The target is a DUF4304 domain-containing protein, possibly just one domain of it, and the starting design is a 65-residue minibinder that meets it with two helices and the long loop lying between them in sequence.

Target sequence: MADGSAPTAQQAFTALMRARIAPGLRALGFKGSGRTYELPHLETWALIGFQKAAHSTAEHIEFTVNVTVADKRGWAQARRREPHLPARPSPNTVYGAAAWHSRIGRLLPANRDTWWTISATTDPEPVARGVISAVTEYALPAIRERRRA

Starting design: DLEYEFAEAVFSDPARAERLLVELVRREGTRASDLFSEPDDPDDPYARRLYDRVVAVLKRHGLWR

Here is the predicted structure of the unmutated complex.
């Protein structure tokens, strides 16, 4: 008889990402899975990453969104100077001038760190809606602005 | 932008990067462990070096939580 373990916050987070957030991001033009998504562009890396809070547990996950834009030629040049840089920047790491980076909460009008919470009993729909709205209303315009800079 | 300046300095000017990192963490109301993501890609040694440096500096200052 299979052990019917109670659902965990990790399982709820995985389901939220797979069933709601990833499809929503793909509808906005992103490609990817798991916790890293790219908005494809000929000349830039434009990336969104999901970062879990270090204090997350089996019962409670907090997460936020990181946004990165980097000129592809500039990134290639940075890799020549620092050979340990990956072929594509991670949106969840900072690289100084080689890649513009912002936590999504700094793009919102409140301009403060913004985190979402999920547990096994959390209704995933408002969480997904809040994330997709923040990306649509603030991350995408910021990406477009950084592409013109 | 303290995060940007920290990242610029982290390997080229370690003393400046340390001061910037401490200032950044003290300004934020968020735990240091929530400001800096542990790398999940073993093929990104830059991210690992950055993270290890952040943890080491902040532990020395009693700021890593």
């Amino acid at each position: 008889m299979a052990d019917g373990s109670a659902p965990t916050a990790q399982q709820a987070f995985t389901a939220l990402m797979r069933a709601r957030i990833a499809p929503g991001l793909r509808a906005l033009g992103f490609k990817g899975s798991g916790r890293t998504y790219e908005l494809p562009h000929l000349e830039t890396w434009a990336l969104i990453g999901f970062q879990k809070a270090a204090h997350s547990t089996a019962e409670h996950i907090e997460f936020t969104v990181n946004v990165t834009v980097a000129d592809k030629r500039g990134w290639a040049q940075a890799r020549r100077r620092e050979p340990h840089l990956p072929a594509r920047p991670s949106p969840n790491t900072v690289y100084g001038a080689a890649a513009w980076h912002s936590r999504i909460g700094r793009l919102l009008p409140a301009n403060r760190d913004t985190w979402w919470t999920i547990s096994a009993t959390t209704d995933p729909e408002p969480v997904a809606r809040g994330v997709i709205s923040a990306v649509t209303e603030y991350a995408l315009p910021a990406i477009r602005e950084r592409r013109r800079a | 932008d303290l995060e940007y300046e920290f990242a610029e300095a982290v390997f080229s000017d370690p003393a400046r990067a340390e001061r910037l990192l401490v200032e950044l963490v003290r300004r934020e109301g968020t735990r240091a462990s929530d400001l800096f993501s542990e790398p999940d890609d073993p093929d990104d040694p830059y991210a690992r070096r950055l993270y290890d440096r952040v943890v080491a500096v902040l532990k020395r200052h009693g700021l890593w939580r």

Nothing here has been assayed: the structures and all effects on binding are a model's predictions.

The binder's first helix lays Glu3, Tyr4, Ala7 and Glu8 along the target loop that runs from Val94 to Ala97. In the binder's long loop, Asp34 makes backbone hydrogen bonds to the target's strand residues Gln51 and Arg103, while Glu28 and Asp40 form salt bridges with the target's Arg106 and Arg35. The third helix sets Pro45, Tyr46 and Ala47 against the target's His84, Leu85, Thr93 and Tyr95. Each step below mutates the binder and is compared with the working design, the best one found up to that point.

The first step is Y4R/Y46Q. The binder's Tyr4 rests on the target's Gly96 and Ala97, and its Tyr46 lies among Glu82, Leu85, Thr93 and Tyr95. The pair is predicted to weaken binding severely and is dropped. The model cannot place this variant on the target with confidence, so there are no new contacts to read. Losing aromatic packing on both helices is a plausible cause, but the two shares cannot be separated.

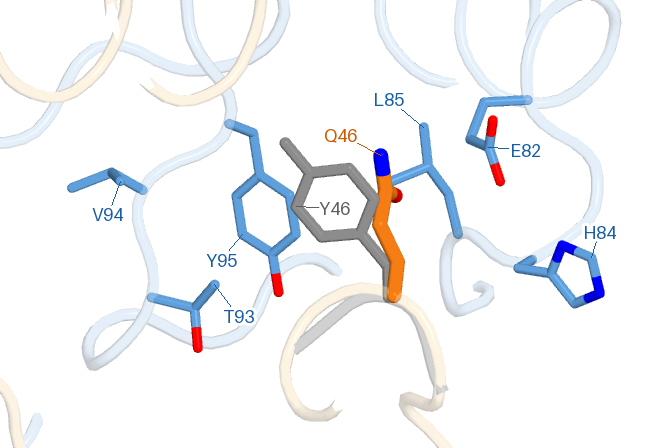
Y46Q, with the variant laid onto the earlier design's pose, shows the old side chain in gray, the new one in orange and target residues including Glu82, Leu85 and Tyr95 in blue. Each close-up shows one of several predicted models, with close polar atoms joined by dashes; the description keeps to bonds found in a majority of the models.

Next, Y4N alone replaces the ring over the target's Gly96 and Ala97 with a small amide. Swapped into the working design, it makes little difference to predicted binding and is not kept. Asn4 only grazes Gly96, which suggests that the ring's packing contributes little.

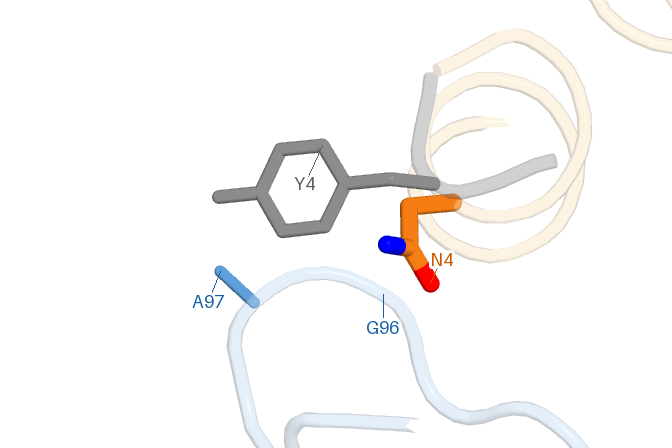
Y4N is shown beside the target's Gly96 and Ala97.

R31S shortens a residue of the binder's long loop that leans on the target's His55. Modeling suggests that the binder loses affinity, and Arg31 stays. Ser31 makes no lasting contact with the target. Arginine offers a long, flat surface that can lie against a histidine ring, and serine is probably too short to reach.

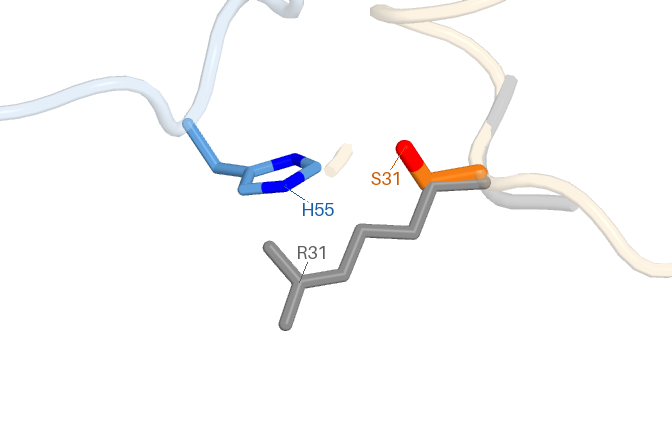
R31S is shown with the target's His55.

Consider E8R/Y46Q. The binder's Glu8 packs against the target's Gly96 and hydrogen-bonds to the backbone of Ala97, while Tyr46 sits in the patch around Leu85 and Tyr95. Predicted binding falls sharply, and the pair is discarded. Again no reliable binding position emerges. Y46Q is common to this step and the first, which casts suspicion on the loss of that ring, though the mutation has not been tested alone.

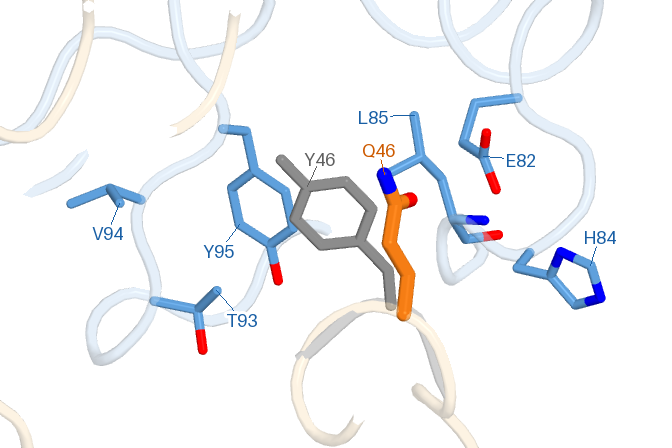
Y46Q, again laid onto the earlier design's pose, is shown among the target's Glu82, His84, Leu85, Thr93 and Tyr95.

S37P changes a binder loop residue that rests on the target's Gln51. It boosts computed binding and enters the working design. Pro37 keeps the contact with Gln51, and the binder's Thr30 gains a hydrogen bond to the target's Asp113. Proline restricts backbone rotation, so it may hold the loop in a shape that fits the target, with benefits several residues away.

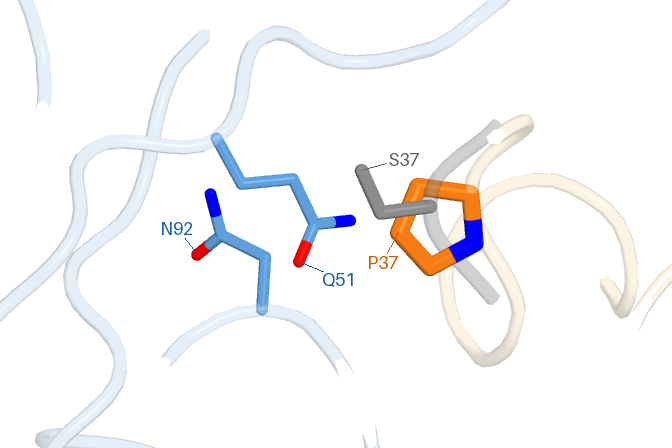
S37P is shown near the target's Gln51 and Asn92.

E3S/D40E alters two acidic binder residues: Glu3, which packs against the target's Val94, and Asp40, which pairs with the target's Arg35. In the model the binder retains about the same affinity, and neither mutation is adopted. Ser3 loses steady contact with the target, while Glu40 preserves the salt bridge. Apparently Glu3 adds little, and either acid can reach Arg35.

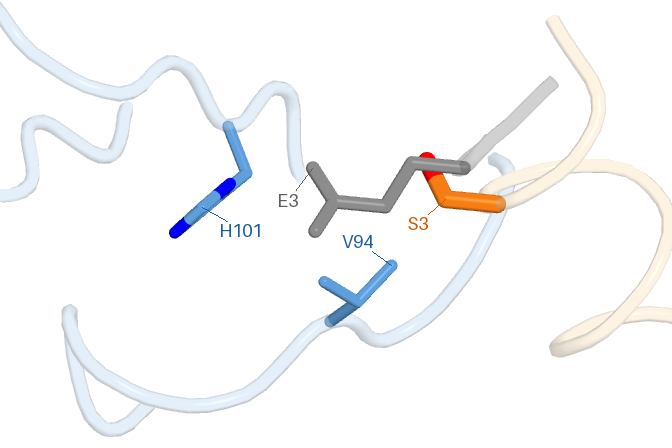
E3S is shown with the target's Val94 and His101.

Now take S33V/Y46A. The binder's Ser33 just brushes the target's Ala54, whereas Tyr46 in the working design contacts Glu82, His84, Leu85, Thr93 and Tyr95. The combination is expected to bind far more weakly and is rejected. Its placement on the target is uncertain. Alanine cannot cover the surface that a tyrosine does, and every variant lacking Tyr46 has fared badly, although valine in the loop may also contribute here.

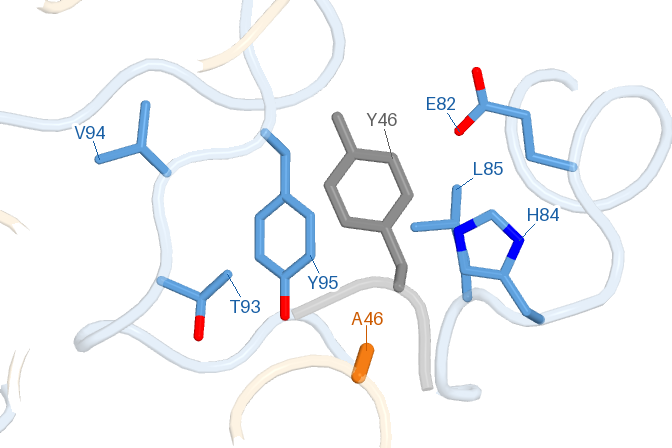
Y46A is shown among the target's Glu82, His84, Leu85, Thr93 and Tyr95.

R31D/P37R changes the binder's long loop at Arg31, which packs on and hydrogen-bonds to the target's His55, and at Pro37, which rests on Gln51. The pair greatly impairs predicted binding, so both residues stay as they are. The model finds no dependable arrangement for the complex. Earlier single mutations favored both residues being replaced, and a new arginine near the target's positively charged Arg35 and Lys52 could add repulsion.

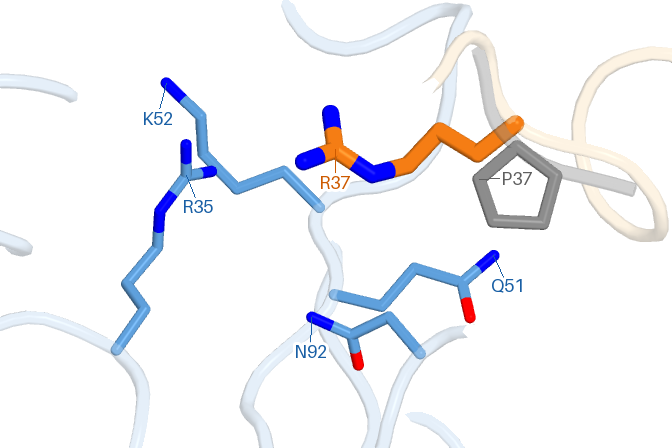
P37R is shown with the target's Arg35, Gln51, Lys52 and Asn92.

E3N/L50N places asparagine in the first and third helices. The binder's Glu3 lies against the target's Val94, and Leu50 lightly touches Thr93 and Val94. Modeling suggests a large loss of affinity, and the pair is set aside. No trustworthy docked structure results. Since position 3 has already accepted serine, Leu50 is the likelier source of trouble. It may support the binder's own fold, a role that a small polar side chain would fill poorly.

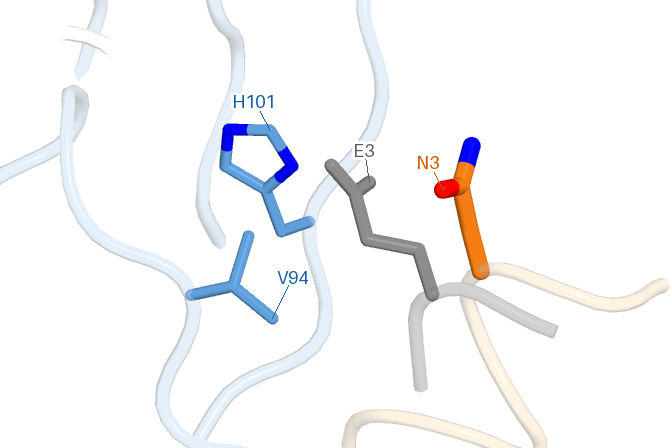
E3N is shown beside the target's Val94 and His101.

Consider E3I/Y4N, which replaces the glutamate on the target's Val94 and the tyrosine over Gly96 and Ala97. Binding is predicted to improve, and both mutations join the working design. Ile3 packs against Val94, a more natural partner for a hydrocarbon side chain than for an acid, and Asn4 now hydrogen-bonds to the backbone of the target's His101. Y4N alone was neutral in the starting design and lacked this bond, so the gain may come from isoleucine or from the residues acting together.

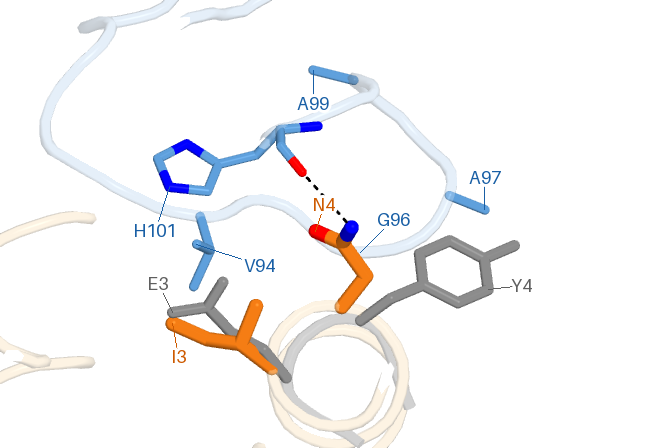
E3I/Y4N is shown with the target's Val94, Gly96, Ala97, Ala99 and His101.

A7G removes a methyl group that the binder's first helix presses against the target's Val94. The mutation strengthens computed binding and is carried forward. Gly7 only skims Val94 and Gly96, while the binder's Glu8 gains packing on Gly96 and loses its hydrogen bond to the backbone of Ala97. Glycine usually destabilizes a helix, and these contacts do not clearly explain the gain. Perhaps the missing methyl lets the helix settle more comfortably against the target loop.

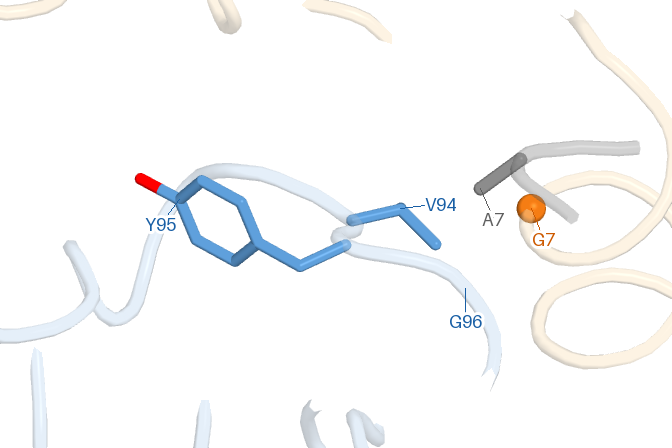
A7G is shown against the target's Val94, Tyr95 and Gly96.

E8D shortens the binder acid that now packs on the target's Gly96 and Ala97. Modeled affinity is essentially unchanged, and the mutation is not retained. Asp8 hydrogen-bonds to the backbone of Ala97 in place of that packing, apparently an even trade.

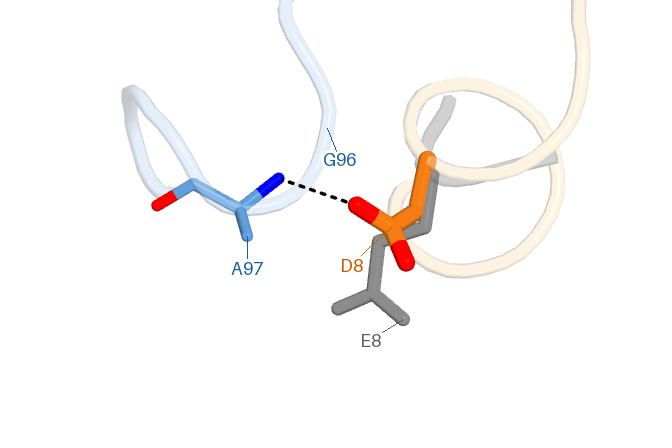
E8D is shown beside the target's Gly96 and Ala97.

I3V/L50I makes two conservative substitutions. The binder's Ile3 packs against the target's Val94, and Leu50 grazes Thr93 and Val94. Together they are predicted to worsen binding greatly, and both are dropped. Val3 still packs on Val94 and Ile50 still brushes it, while the binder's Arg31 loses its packing on His55. Such modest changes hardly account for so large a loss. One possibility is that isoleucine, which branches close to the backbone, fits poorly where leucine sat between the binder's helices.

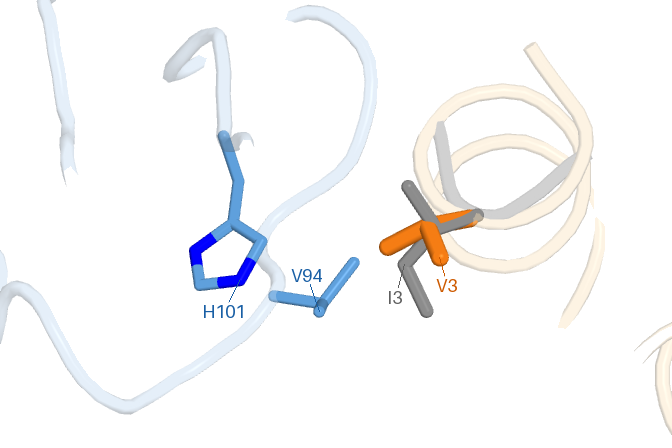
I3V is shown with the target's Val94 and His101.

D34Y reaches the middle of the binder's long loop. Besides its backbone bonds to the target's Gln51 and Arg103, Asp34 packs on Ala53 and Trp115 and hydrogen-bonds to His55 and the backbone of Ala54. The mutation impairs predicted binding, so aspartate stays. Tyr34 keeps the bonds to Gln51 and Arg103, adds packing on His55 and Glu62, and hydrogen-bonds to Glu62. However, the hydrogen bonds to Ala54 and His55 disappear, and the binder's Thr30 loses its hold on Asp113 and Trp115. The larger ring seems to gain its contacts by disturbing a more useful polar network.

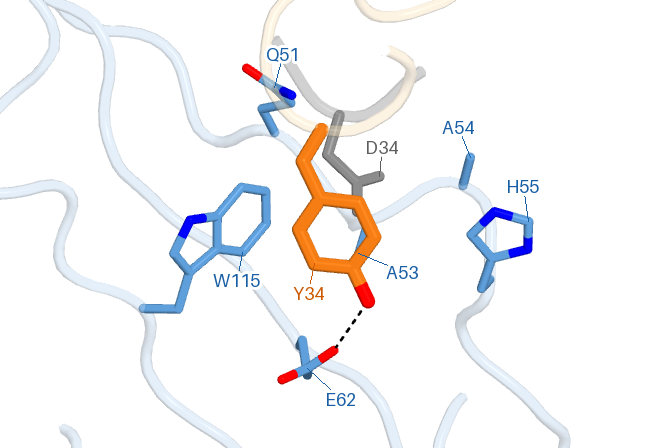
D34Y is shown among the target's Gln51, Ala53, Ala54, His55, Glu62 and Trp115.

N4R replaces the binder amide that hydrogen-bonds to the backbone of the target's His101. In the model the binder loses much of its affinity, and Asn4 is kept. Arg4 packs on the target's Trp100, but it gives up the hydrogen bond and brings its positive charge close to the target's Arg146. Repulsion is a likely cause, and it may also have contributed to the result for Y4R/Y46Q.

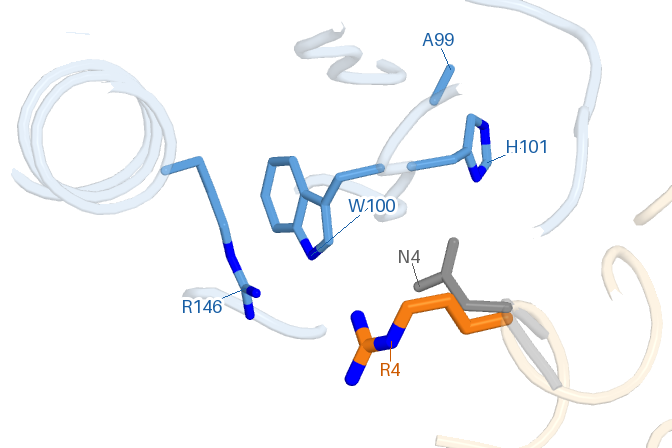
N4R is shown with the target's Ala99, Trp100, His101 and Arg146.

Consider E8R/S33R. The binder's Glu8 lies over the target's Gly96 and Ala97, and Ser33 makes only glancing contact with Ala54. The pair is predicted to improve binding and becomes part of the working design. Arg8 keeps the packing on Gly96 and Ala97, and Arg33 packs against Ala54. Nearby, the binder's Leu35 gains a backbone hydrogen bond to the target's Arg103, and Phe36 comes to rest on Thr93 and Val94. In exchange, Ile3 leaves Val94, Ala47 leaves Thr93 and Asp34 loses its bond to His55.

The loop appears to seat more fully, though neither arginine can be credited alone. Arg8 is evidently acceptable here, which points further to Y46Q as the problem in E8R/Y46Q.

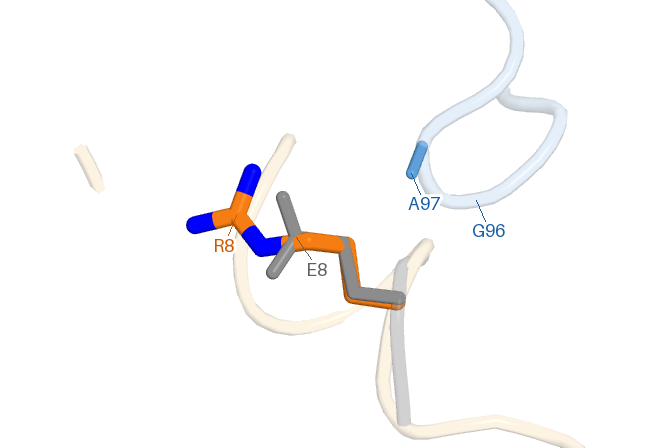
E8R is shown beside the target's Gly96 and Ala97.

L50R puts a charged side chain in place of the binder leucine that now packs on the target's Val94. Computed binding drops steeply, and the mutation is rejected. Arg50 still packs on Val94 and even hydrogen-bonds to its backbone, and the binder's Ile3 and Ala47 regain their contacts with Val94 and Thr93. Yet Ile3 leaves His101, Leu35 loses its bond to Arg103 and Phe36 leaves Thr93. Given the results with asparagine and isoleucine, leucine's particular shape and nonpolar character probably help hold the neighboring binder residues in place.

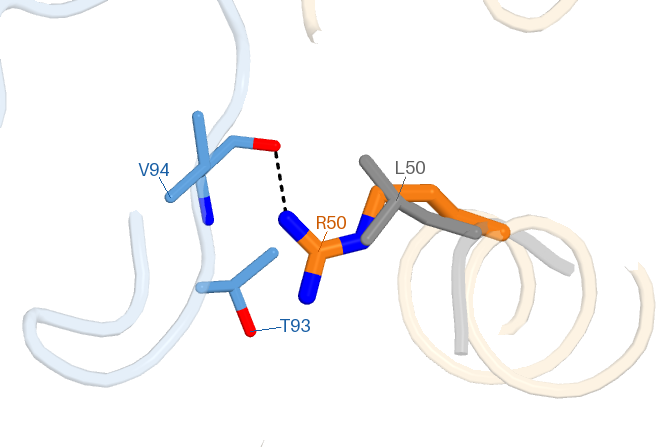
L50R is shown with the target's Thr93 and Val94.

The best design overall carries E3I/Y4N/A7G/E8R/S33R/S37P. It is predicted to bind far better than the starting design, and its interface is modeled with confidence.

Final design: DLINEFGRAVFSDPARAERLLVELVRREGTRARDLFPEPDDPDDPYARRLYDRVVAVLKRHGLWR

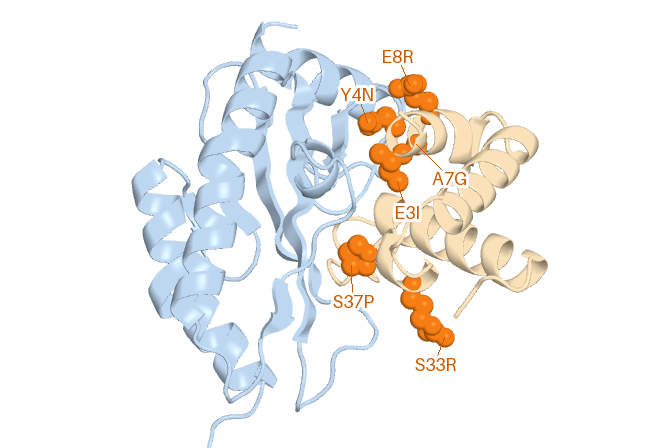
The whole final complex is shown with the target in pale blue, the binder in pale orange and the side chains that differ from the start as orange spheres.

For this target, the predictions favor a binder whose long loop hydrogen-bonds through its backbone, at positions 34 and 35, to the target's Gln51 and Arg103. That loop does best with a compact aspartate at 34, a long arginine at 31 to reach His55 and a rigid proline at 37. In the best design, Arg33 also covers the target's Ala54, Phe36 covers Thr93 and Val94, and Glu28 pairs with Arg106.

On the first helix, the favored arrangement is a nonpolar isoleucine at 3, an asparagine at 4 to bond with the backbone of the target's His101, and glycine at 7. Position 8 accepts either charge. On the third helix, the predictions favor keeping the aromatic Tyr46 against the target's Leu85 and Tyr95, and Leu50 beside Val94, although only the leucine was mutated in isolation. They weigh against positive charge at position 4 near the target's Arg146, a short side chain at 31, a bulky ring at 34, and any of the replacements tried at 46 or 50.